Side-chain replacements in a nanobody against an ABM domain protein

The target is an ABM domain-containing protein from Alphaproteobacteria, and the binder is a nanobody (VHH). All structures and outcomes here are model predictions rather than experimental results.

Target sequence: MDDQTLEIVTFKTVSDASPDAVLVAGQGILPWLHAQPGFLSRHLGQAEDGQWVDCVRWETKADAFAAADAIMSAPGAAAFMGVIEPGSVVMRHYHVTLAA

Starting nanobody: QVQLVESGGGLVQAGGSLRLSCAASGSISSNSIMGWYRQAPGKQRELVATIFPSGGTKYADSVKGRFTISRDNAKNTVYLQMNSLKPEDTAVYYCRHMSWTRRTLEDYWGQGTQVTVSS

Predicted structure:
């Protein structure tokens, strides 16, 4: 139960990607995400300096890792990964100790 | 580091065929999306074809039925068979290799190979 995992990915986008294009691409993988074992929630946001964060909560760390292993075959994956500036990605997994 | 090297471009008459190859040097994940993009002079780079780890493929409408993407995982190579070529297919063609690890996105581009289709 309390093994929930918060997956935080920050990134910048390629120069041609408008915020709307990033949102559309991010929405494109959402049906696949909803189908993944252990998926709980997703928040995709942008900071004032233009950096993006994709925050996904999973039932377990194993669920998060299984999804990461399978995402490249998801419908829409190429579109979403394609808006991301490659050298910009930072990904971390956190054990959730408090949820309100 | 992975480097992608395209080959197989050149000059061809309209209606002809070419086969592009993109060989990856170094260690790459089989869990990767590979694709071909093209850029004509004065235009934005556009997606031509994508192949997924599952073997599934997607194509731009402008090339459907004429182009076929395939991959040989043993050789770390992706191919683009281009048939019934038209002058509007003239562009520099780039291969792209994307993989998502549990830690980062790896995303590599080749240097490009010129395809010129004469009328």
């Amino acid at each position: 139960m309390d093994d929930q995992t918060l997956e935080i990915v920050t990134f910048k986008t390629v120069s041609d990607a408008s915020p709307d294009a990033v949102l559309v691409a991010g929405q494109g993988i959402l049906p696949w995400l909803h189908a993944q074992p252990g998926f709980l929630s997703r928040h995709l946001g942008q900071a004032e300096d233009g950096q993006w964060v994709d925050c996904v909560r999973w039932e377990t760390k194993a669920d998060a890792f299984a999804a990461a292993d399978a995402i490249m075959s998801a419908p829409g994956a190429a579109a979403f990964m394609g808006v991301i500036e490659p050298g910009s990605v930072v990904m971390r997994h956190y054990h959730v100790t408090l949820a309100a | 580091q992975v480097q992608l090297v395209e080959s197989g471009g050149g000059l061809v008459q309209a209606g002809g065929s070419l086969r592009l190859s993109c060989a990856a040097s170094g260690s790459i994940s089989s869990n990767s999306i590979m694709g071909w993009y093209r850029q004509a002079p004065g235009k934005q780079r556009e997606l031509v074809a994508t192949i997924f780890p599952s073997g599934g493929t997607k194509y731009a409408d402008s090339v459907k039925g004429r182009f076929t993407i395939s991959r040989d995982n043993a050789k770390n190579t992706v191919y683009l068979q281009m048939n019934s070529l038209k002058p509007e297919d003239t562009a520099v063609y780039y291969c792209r290799h994307m993989s998502w690890t549990r830690r980062t996105l790896e995303d590599y581009w080749g240097q490009g190979t010129q395809v010129t289709v004469s009328s």

Numbering runs sequentially along each chain, without an antibody scheme. The starting design sits against a largely hydrophobic surface of helices, loops and a strand. Its CDR3 inserts Trp100 among the target's Val9, Ala68, Ile71, Met72, Met81, Val89 and Met91, flanked by the binder's Met98 and Leu105. CDR3 also supplies Arg102, which forms a salt bridge with target Asp69. Asn31 and Ile33 of CDR1 and Pro53 of CDR2 gather around target Met72. The starting design is the first lead, and each round builds on the current lead.

Round 1. The F52K+R102V variant is seemingly a weaker binder in the model. The binder's Phe52 only grazes target Met72, Ala74 and Ala78, while its Arg102 lies against Phe65 and pairs with Asp69. The variant cannot be placed reliably, so its contacts are unknown. Valine cannot form that salt bridge, and lysine brings charge to a nonpolar patch, so either could be responsible. Neither is kept.

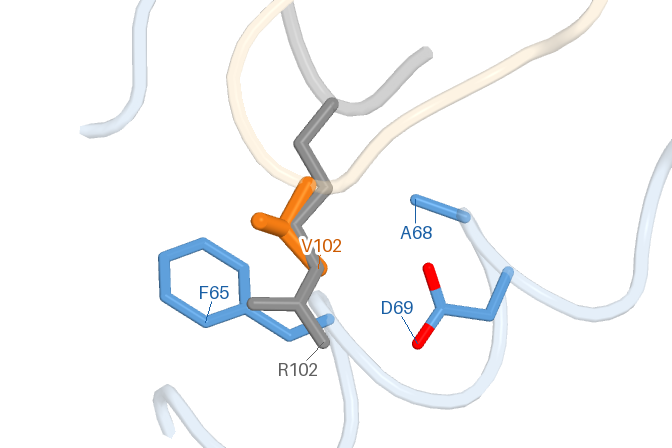
R102V near target Phe65, Ala68 and Asp69, with the old side chain in gray, the new one in orange and target residues in blue. The close-ups each come from a single predicted structure, whose polar contacts are dashed; the text counts only contacts that most of the models share.

Round 2. After W100L+R103T, the binder is predicted to bind tighter. Leu100 keeps only target Met72 and Met91 from the tryptophan's broad footprint, and binder Met98 loses target Ala78. However, where Arg103 merely brushed target Met91, Thr103 makes a backbone-to-backbone hydrogen bond with it, and binder Thr104 gains one to the backbone of target Val89. Smaller side chains may let CDR3 settle along the strand, though the two effects cannot be separated. This becomes the current lead.

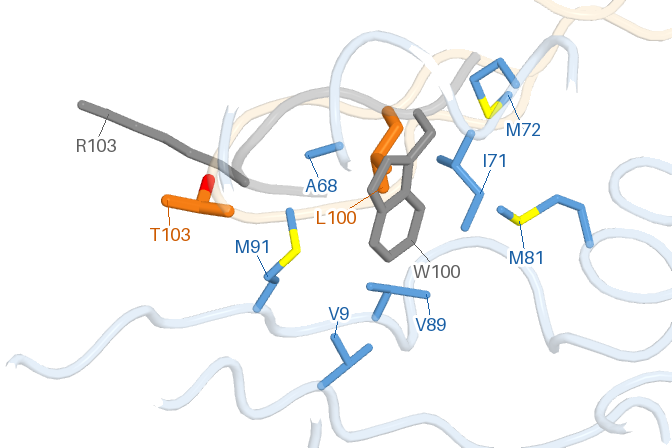
W100L+R103T with target Val9, Ala68, Ile71, Met72, Met81, Val89 and Met91.

Round 3. P53S+S99K neither helps nor hurts predicted binding. In CDR2, Ser53 trades proline's contact with target Met72 and Ser73 for a hydrogen bond to Ser73. In CDR3, Ser99 hardly reaches Met72, and Lys99 finds no lasting partner. The binder's Asn31 moves its hydrogen bond from the backbone of target Asp69 to that of Ala68, and its Leu105 loses target Ile84. Gains and losses appear to cancel, and the current lead stays.

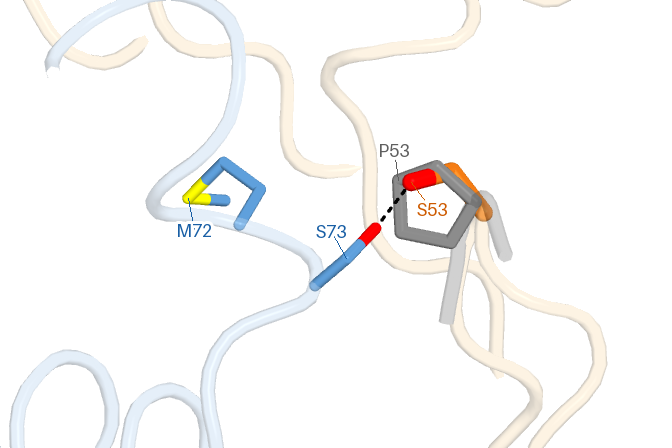
P53S beside target Met72 and Ser73.

Round 4. Here's my read on T50G+L100F+T103I: a large predicted loss in affinity. In the current lead, Thr50 of CDR2 just skims target Ala78, Leu100 rests on Met72 and Met91, and Thr103 bonds to the Met91 backbone. No dependable complex emerges for the variant. A rigid ring at 100 could displace CDR3 from the strand, but the other replacements may contribute too. All are dropped.

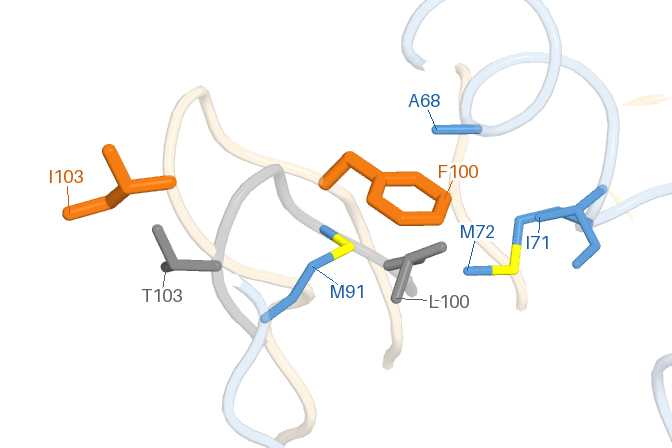
L100F+T103I with target Ala68, Ile71, Met72 and Met91.

Round 5. With M98T+L100E in place, predicted binding is much weaker than for the current lead. These CDR3 positions face target methionines: Met98 meets Met81, and Leu100 meets Met72 and Met91. The variant's placement is uncertain, but burying a carboxylate among methionines is generally costly, and threonine offers less reach and less nonpolar surface. The pair is discarded.

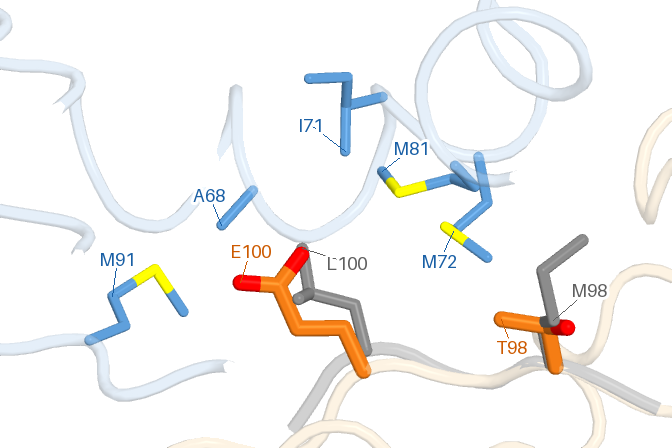
M98T+L100E laid onto the earlier design's pose, with target Ala68, Ile71, Met72, Met81 and Met91.

Round 6. Next is N31S+I33Y in CDR1, and binding drops, per the model. Asn31 hydrogen-bonds to the backbone of target Asp69 and leans on Met72, whereas Ser31 only brushes them. Tyr33 keeps isoleucine's contacts with target Met72 and Ala78 but loses Ala77. The binder's Phe52, Leu100 and Leu105 also lose target Ala78, Met72 and Ile84, respectively. Serine may be too short, and tyrosine may wedge the surfaces apart. The current lead stands.

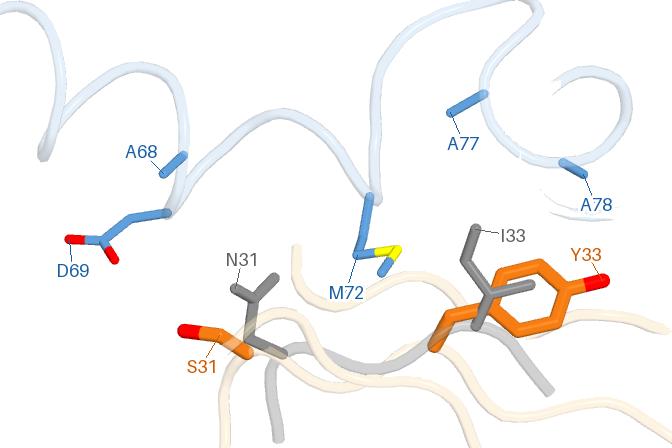
N31S+I33Y with target Ala68, Asp69, Met72, Ala77 and Ala78.

Round 7. The N31K+L100F variant, modelled with the target, appears to be a far weaker binder. It gives up both the Asn31 amide that bonds to the backbone of target Asp69 and the leucine seated on Met72 and Met91. Lysine might seem a natural partner for Asp69, but the model finds no convincing arrangement in which to check that. Neither replacement can be blamed alone, and neither is retained.

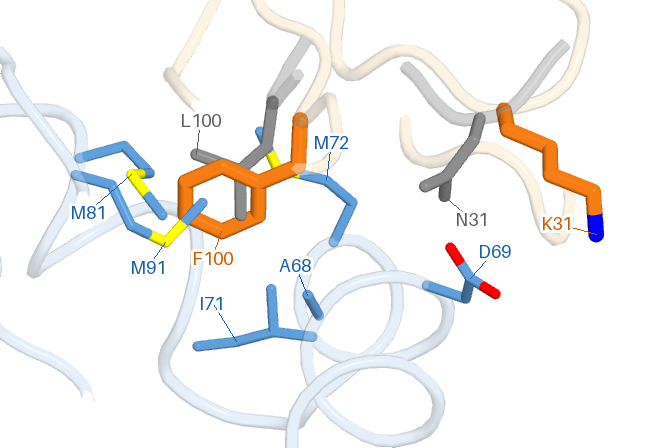
N31K+L100F with target Ala68, Asp69, Ile71, Met72, Met81 and Met91.

Round 8. After S54I+L100F, the binder is expected to bind more loosely. Ser54 in CDR2 uses its backbone to hydrogen-bond with target Ser73, and Leu100 still sits on Met72 and Met91. Isoleucine could in principle keep a backbone bond, but the variant's position is too uncertain to tell. Phenylalanine at 100 is the common thread with rounds 4 and 7, which makes it a suspect without isolating it. The current lead is unchanged.

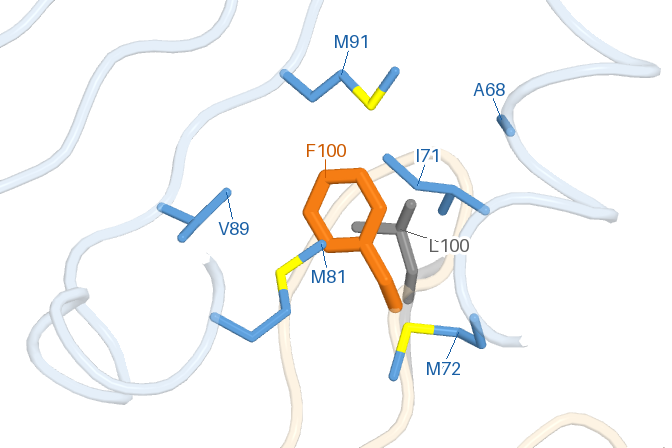
L100F among target Ala68, Ile71, Met72, Met81, Val89 and Met91.

Round 9. I33V+T104P badly hurts predicted binding. The binder's Ile33 covers target Met72, Ala77 and Ala78, and its Thr104 bonds to the backbone of target Val89. There is no trustworthy complex to inspect afterwards. Valine shortens the reach of CDR1, while proline has neither a hydroxyl nor a backbone NH to donate and could bend CDR3 away from the target. Both are left behind.

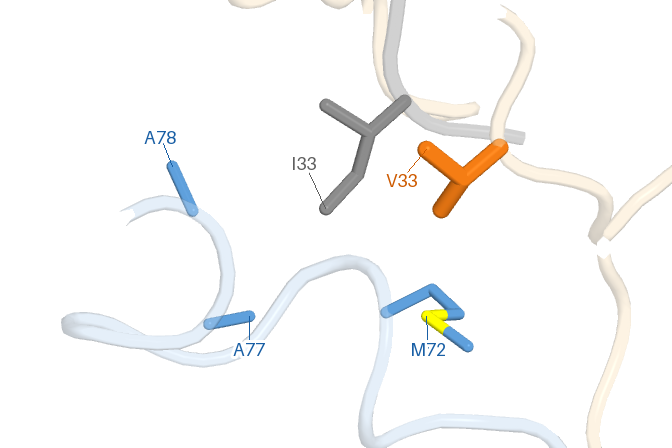
I33V facing target Met72, Ala77 and Ala78.

Round 10. My read on I33M+S54N is a gain in predicted affinity. Met33 meets the same target residues as isoleucine (Met72, Ala77 and Ala78), perhaps fitting them better with its flexible, unbranched chain. Asn54 preserves the backbone hydrogen bond to target Ser73 and also nestles against that residue. The binder's Leu105 exchanges target Ile84 for Met72. The credit cannot be divided, and both replacements enter the current lead.

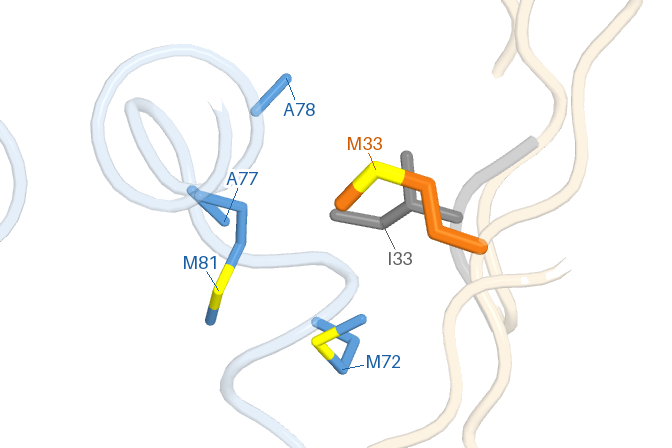
I33M with target Met72, Ala77, Ala78 and Met81.

Round 11. With L100Y in place, modelled binding is far weaker than for the current lead. Tyrosine keeps leucine's contacts with target Ala68, Met72 and Met91 and adds Ile71 and Met81, and binder Met33 also reaches Met81. But the binder's Thr103 and Thr104 lose their hydrogen bonds to the Met91 and Val89 backbones, and Leu105 leaves Met72. Those bonds were also absent with Trp100, so I infer that a large ring here holds CDR3 off the strand, costing more than the extra contact returns. Leucine stays.

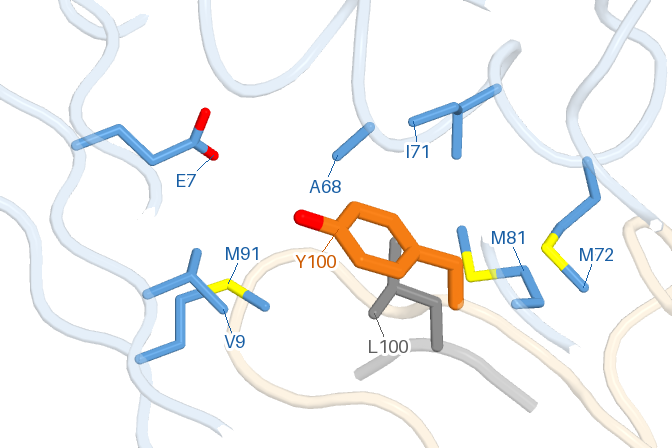
L100Y with target Glu7, Val9, Ala68, Ile71, Met72, Met81 and Met91.

Round 12. Trying R102F+L105Y, binding falls sharply, per the model. In the current lead, Arg102 has target Phe65 and the Asp69 salt bridge, while Leu105 fits among target Met72, Met81, Pro86 and Val89. The variant has no well-defined placement. Phenylalanine cannot replace the charge pairing, and tyrosine may be too bulky for the leucine's niche. Neither goes forward.

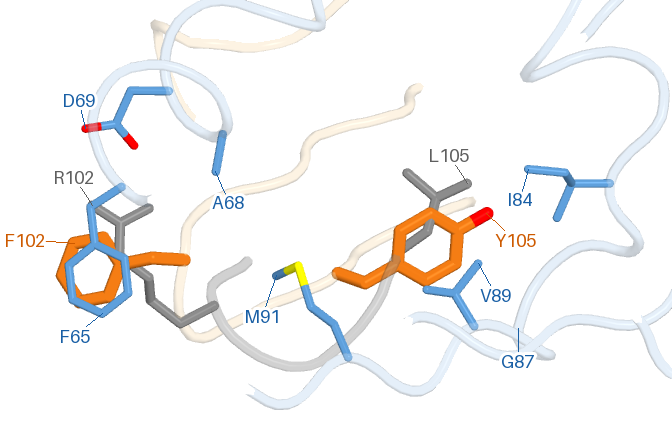
R102F+L105Y with target Phe65, Ala68, Asp69, Ile84, Gly87, Val89 and Met91.

Round 13. The M98L variant is seemingly a stronger binder in the modelled complex. In CDR3, Met98 rests on target Met81, whereas Leu98 touches both Met81 and Met72, although binder Leu105 gives up its own Met72 contact. This replacement comes alone, so the gain belongs to it. A branched, less flexible hydrophobe plausibly fills the space between the target's helices more snugly. It joins the current lead.

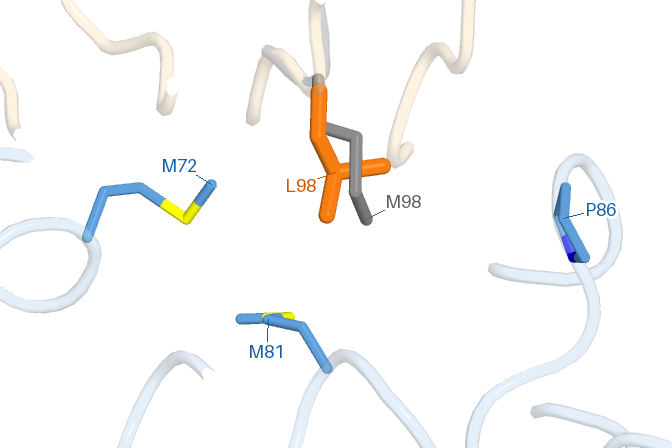
M98L with target Met72, Met81 and Pro86.

Round 14. After S32A+G56R+S99A, the prediction is for tighter binding. Gly56 in CDR2 has no lasting target contact, but Arg56 reaches out to hydrogen-bond with the backbone of target Ser73. Position 32 in CDR1 stays clear of the target with either residue, and position 99 in CDR3 goes from no stable contact to grazing Met72. The arginine is the most visible explanation, but the alanines could help by shaping the loops. All three pass into the current lead.

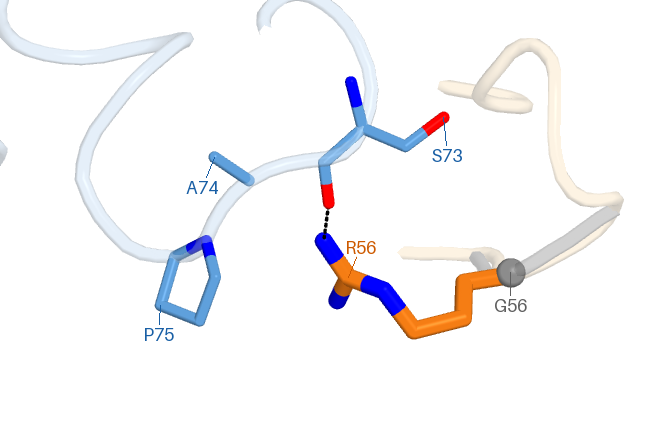
G56R beside target Ser73, Ala74 and Pro75.

Round 15. N31G hurts predicted binding. In the current lead, Asn31 hydrogen-bonds to the backbone of target Ala68 and lies against Asp69 and Met72. Glycine retains only a faint touch on Met72. This isolated replacement suggests that the asparagine side chain helps hold CDR1 to the helix, consistent with the serine in round 6. Asparagine is kept.

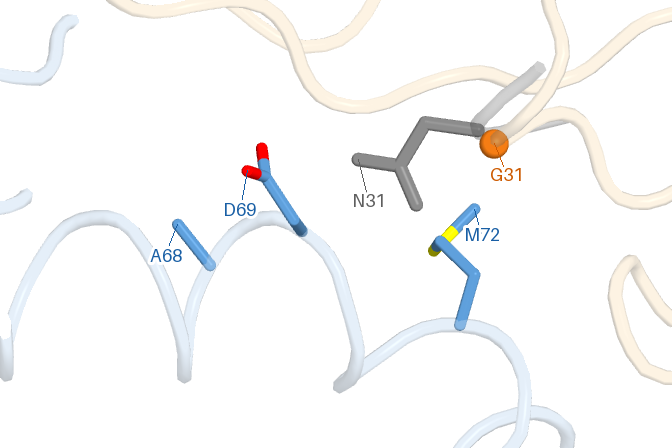
N31G with target Ala68, Asp69 and Met72.

Round 16. I read N31Y+F52W+R96L as a steep loss in computed affinity. Beforehand, the binder's Asn31 has its bond to target Ala68, its Phe52 rests on Ser73 and Ala78, and Arg96 in CDR3 only skirts Pro86. The model cannot settle on a placement for the variant. Larger rings might crowd the helical surface, but no contacts are available to confirm it. None of these is adopted.

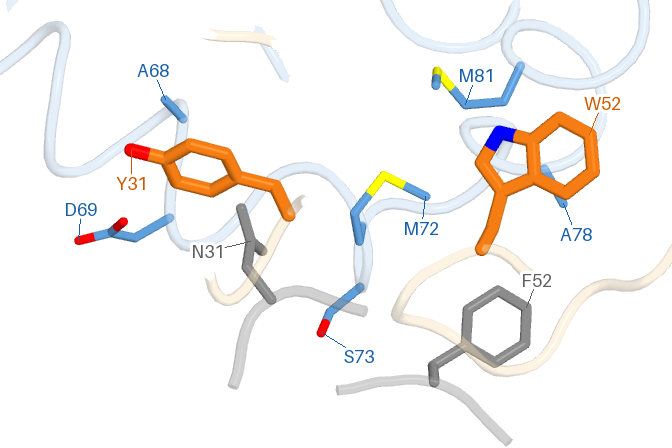
N31Y+F52W with target Ala68, Asp69, Met72, Ser73, Ala78 and Met81.

Round 17. With L100F+L105Y in place, predicted binding is much weaker than for the current lead. Leu100 occupies target Ala68, Met72 and Met91, and Leu105 lies among Met72, Met81, Pro86 and Val89. Again no reliable complex results. Rings on both sides of the binder's Thr103 and Thr104 could disrupt their hydrogen bonds, as the tyrosine in round 11 appears to. Both leucines remain.

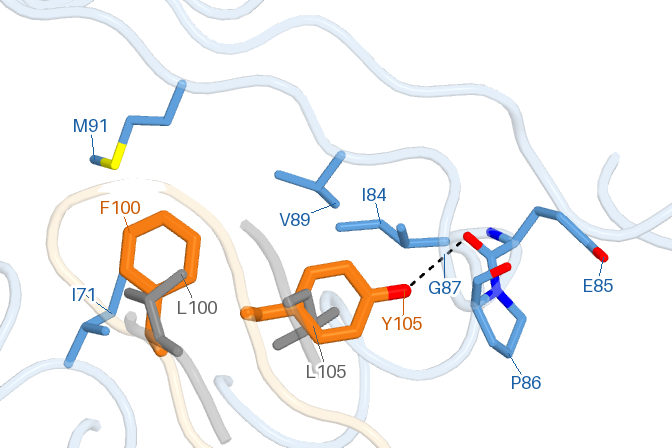
L100F+L105Y with target Ile71, Ile84, Glu85, Pro86, Gly87, Val89 and Met91.

The best design overall is the lead from round 14, carrying S32A+I33M+S54N+G56R+M98L+S99A+W100L+R103T. It is predicted to bind far better than the starting design, and its interface is modelled with confidence.

Final nanobody: QVQLVESGGGLVQAGGSLRLSCAASGSISSNAMMGWYRQAPGKQRELVATIFPNGRTKYADSVKGRFTISRDNAKNTVYLQMNSLKPEDTAVYYCRHLALTRTTLEDYWGQGTQVTVSS

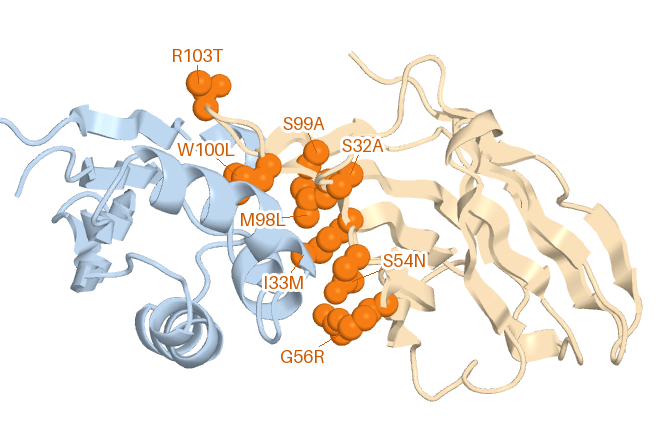
The whole final complex, with the target in pale blue, the binder in pale orange and side chains that differ from the start as orange spheres.

So what does this target want? The predictions favor medium-sized, nonaromatic hydrophobes around its Met72: leucine at binder positions 98, 100 and 105, and methionine at 33, with the binder's Phe52 and Pro53 alongside. They also favor a CDR3 that lies close enough for Thr103 and Thr104 to hydrogen-bond to the backbone of target Met91 and Val89.

Around that core, the preferred designs have polar anchors: Asn31 to the backbone of target Ala68, Arg102 to Asp69, and Asn54 and Arg56 to Ser73. Single replacements directly support Leu98 over methionine, Leu100 over tyrosine and Asn31 over glycine, while the other preferences rest on combined changes.

The predictions argue against aromatic rings at binder positions 33, 100 and 105, a charge at 100, proline at 104, and giving up Asn31 or Arg102. Above all, they disfavor adding hydrophobic contact at the expense of CDR3's hydrogen bonds to the target backbone.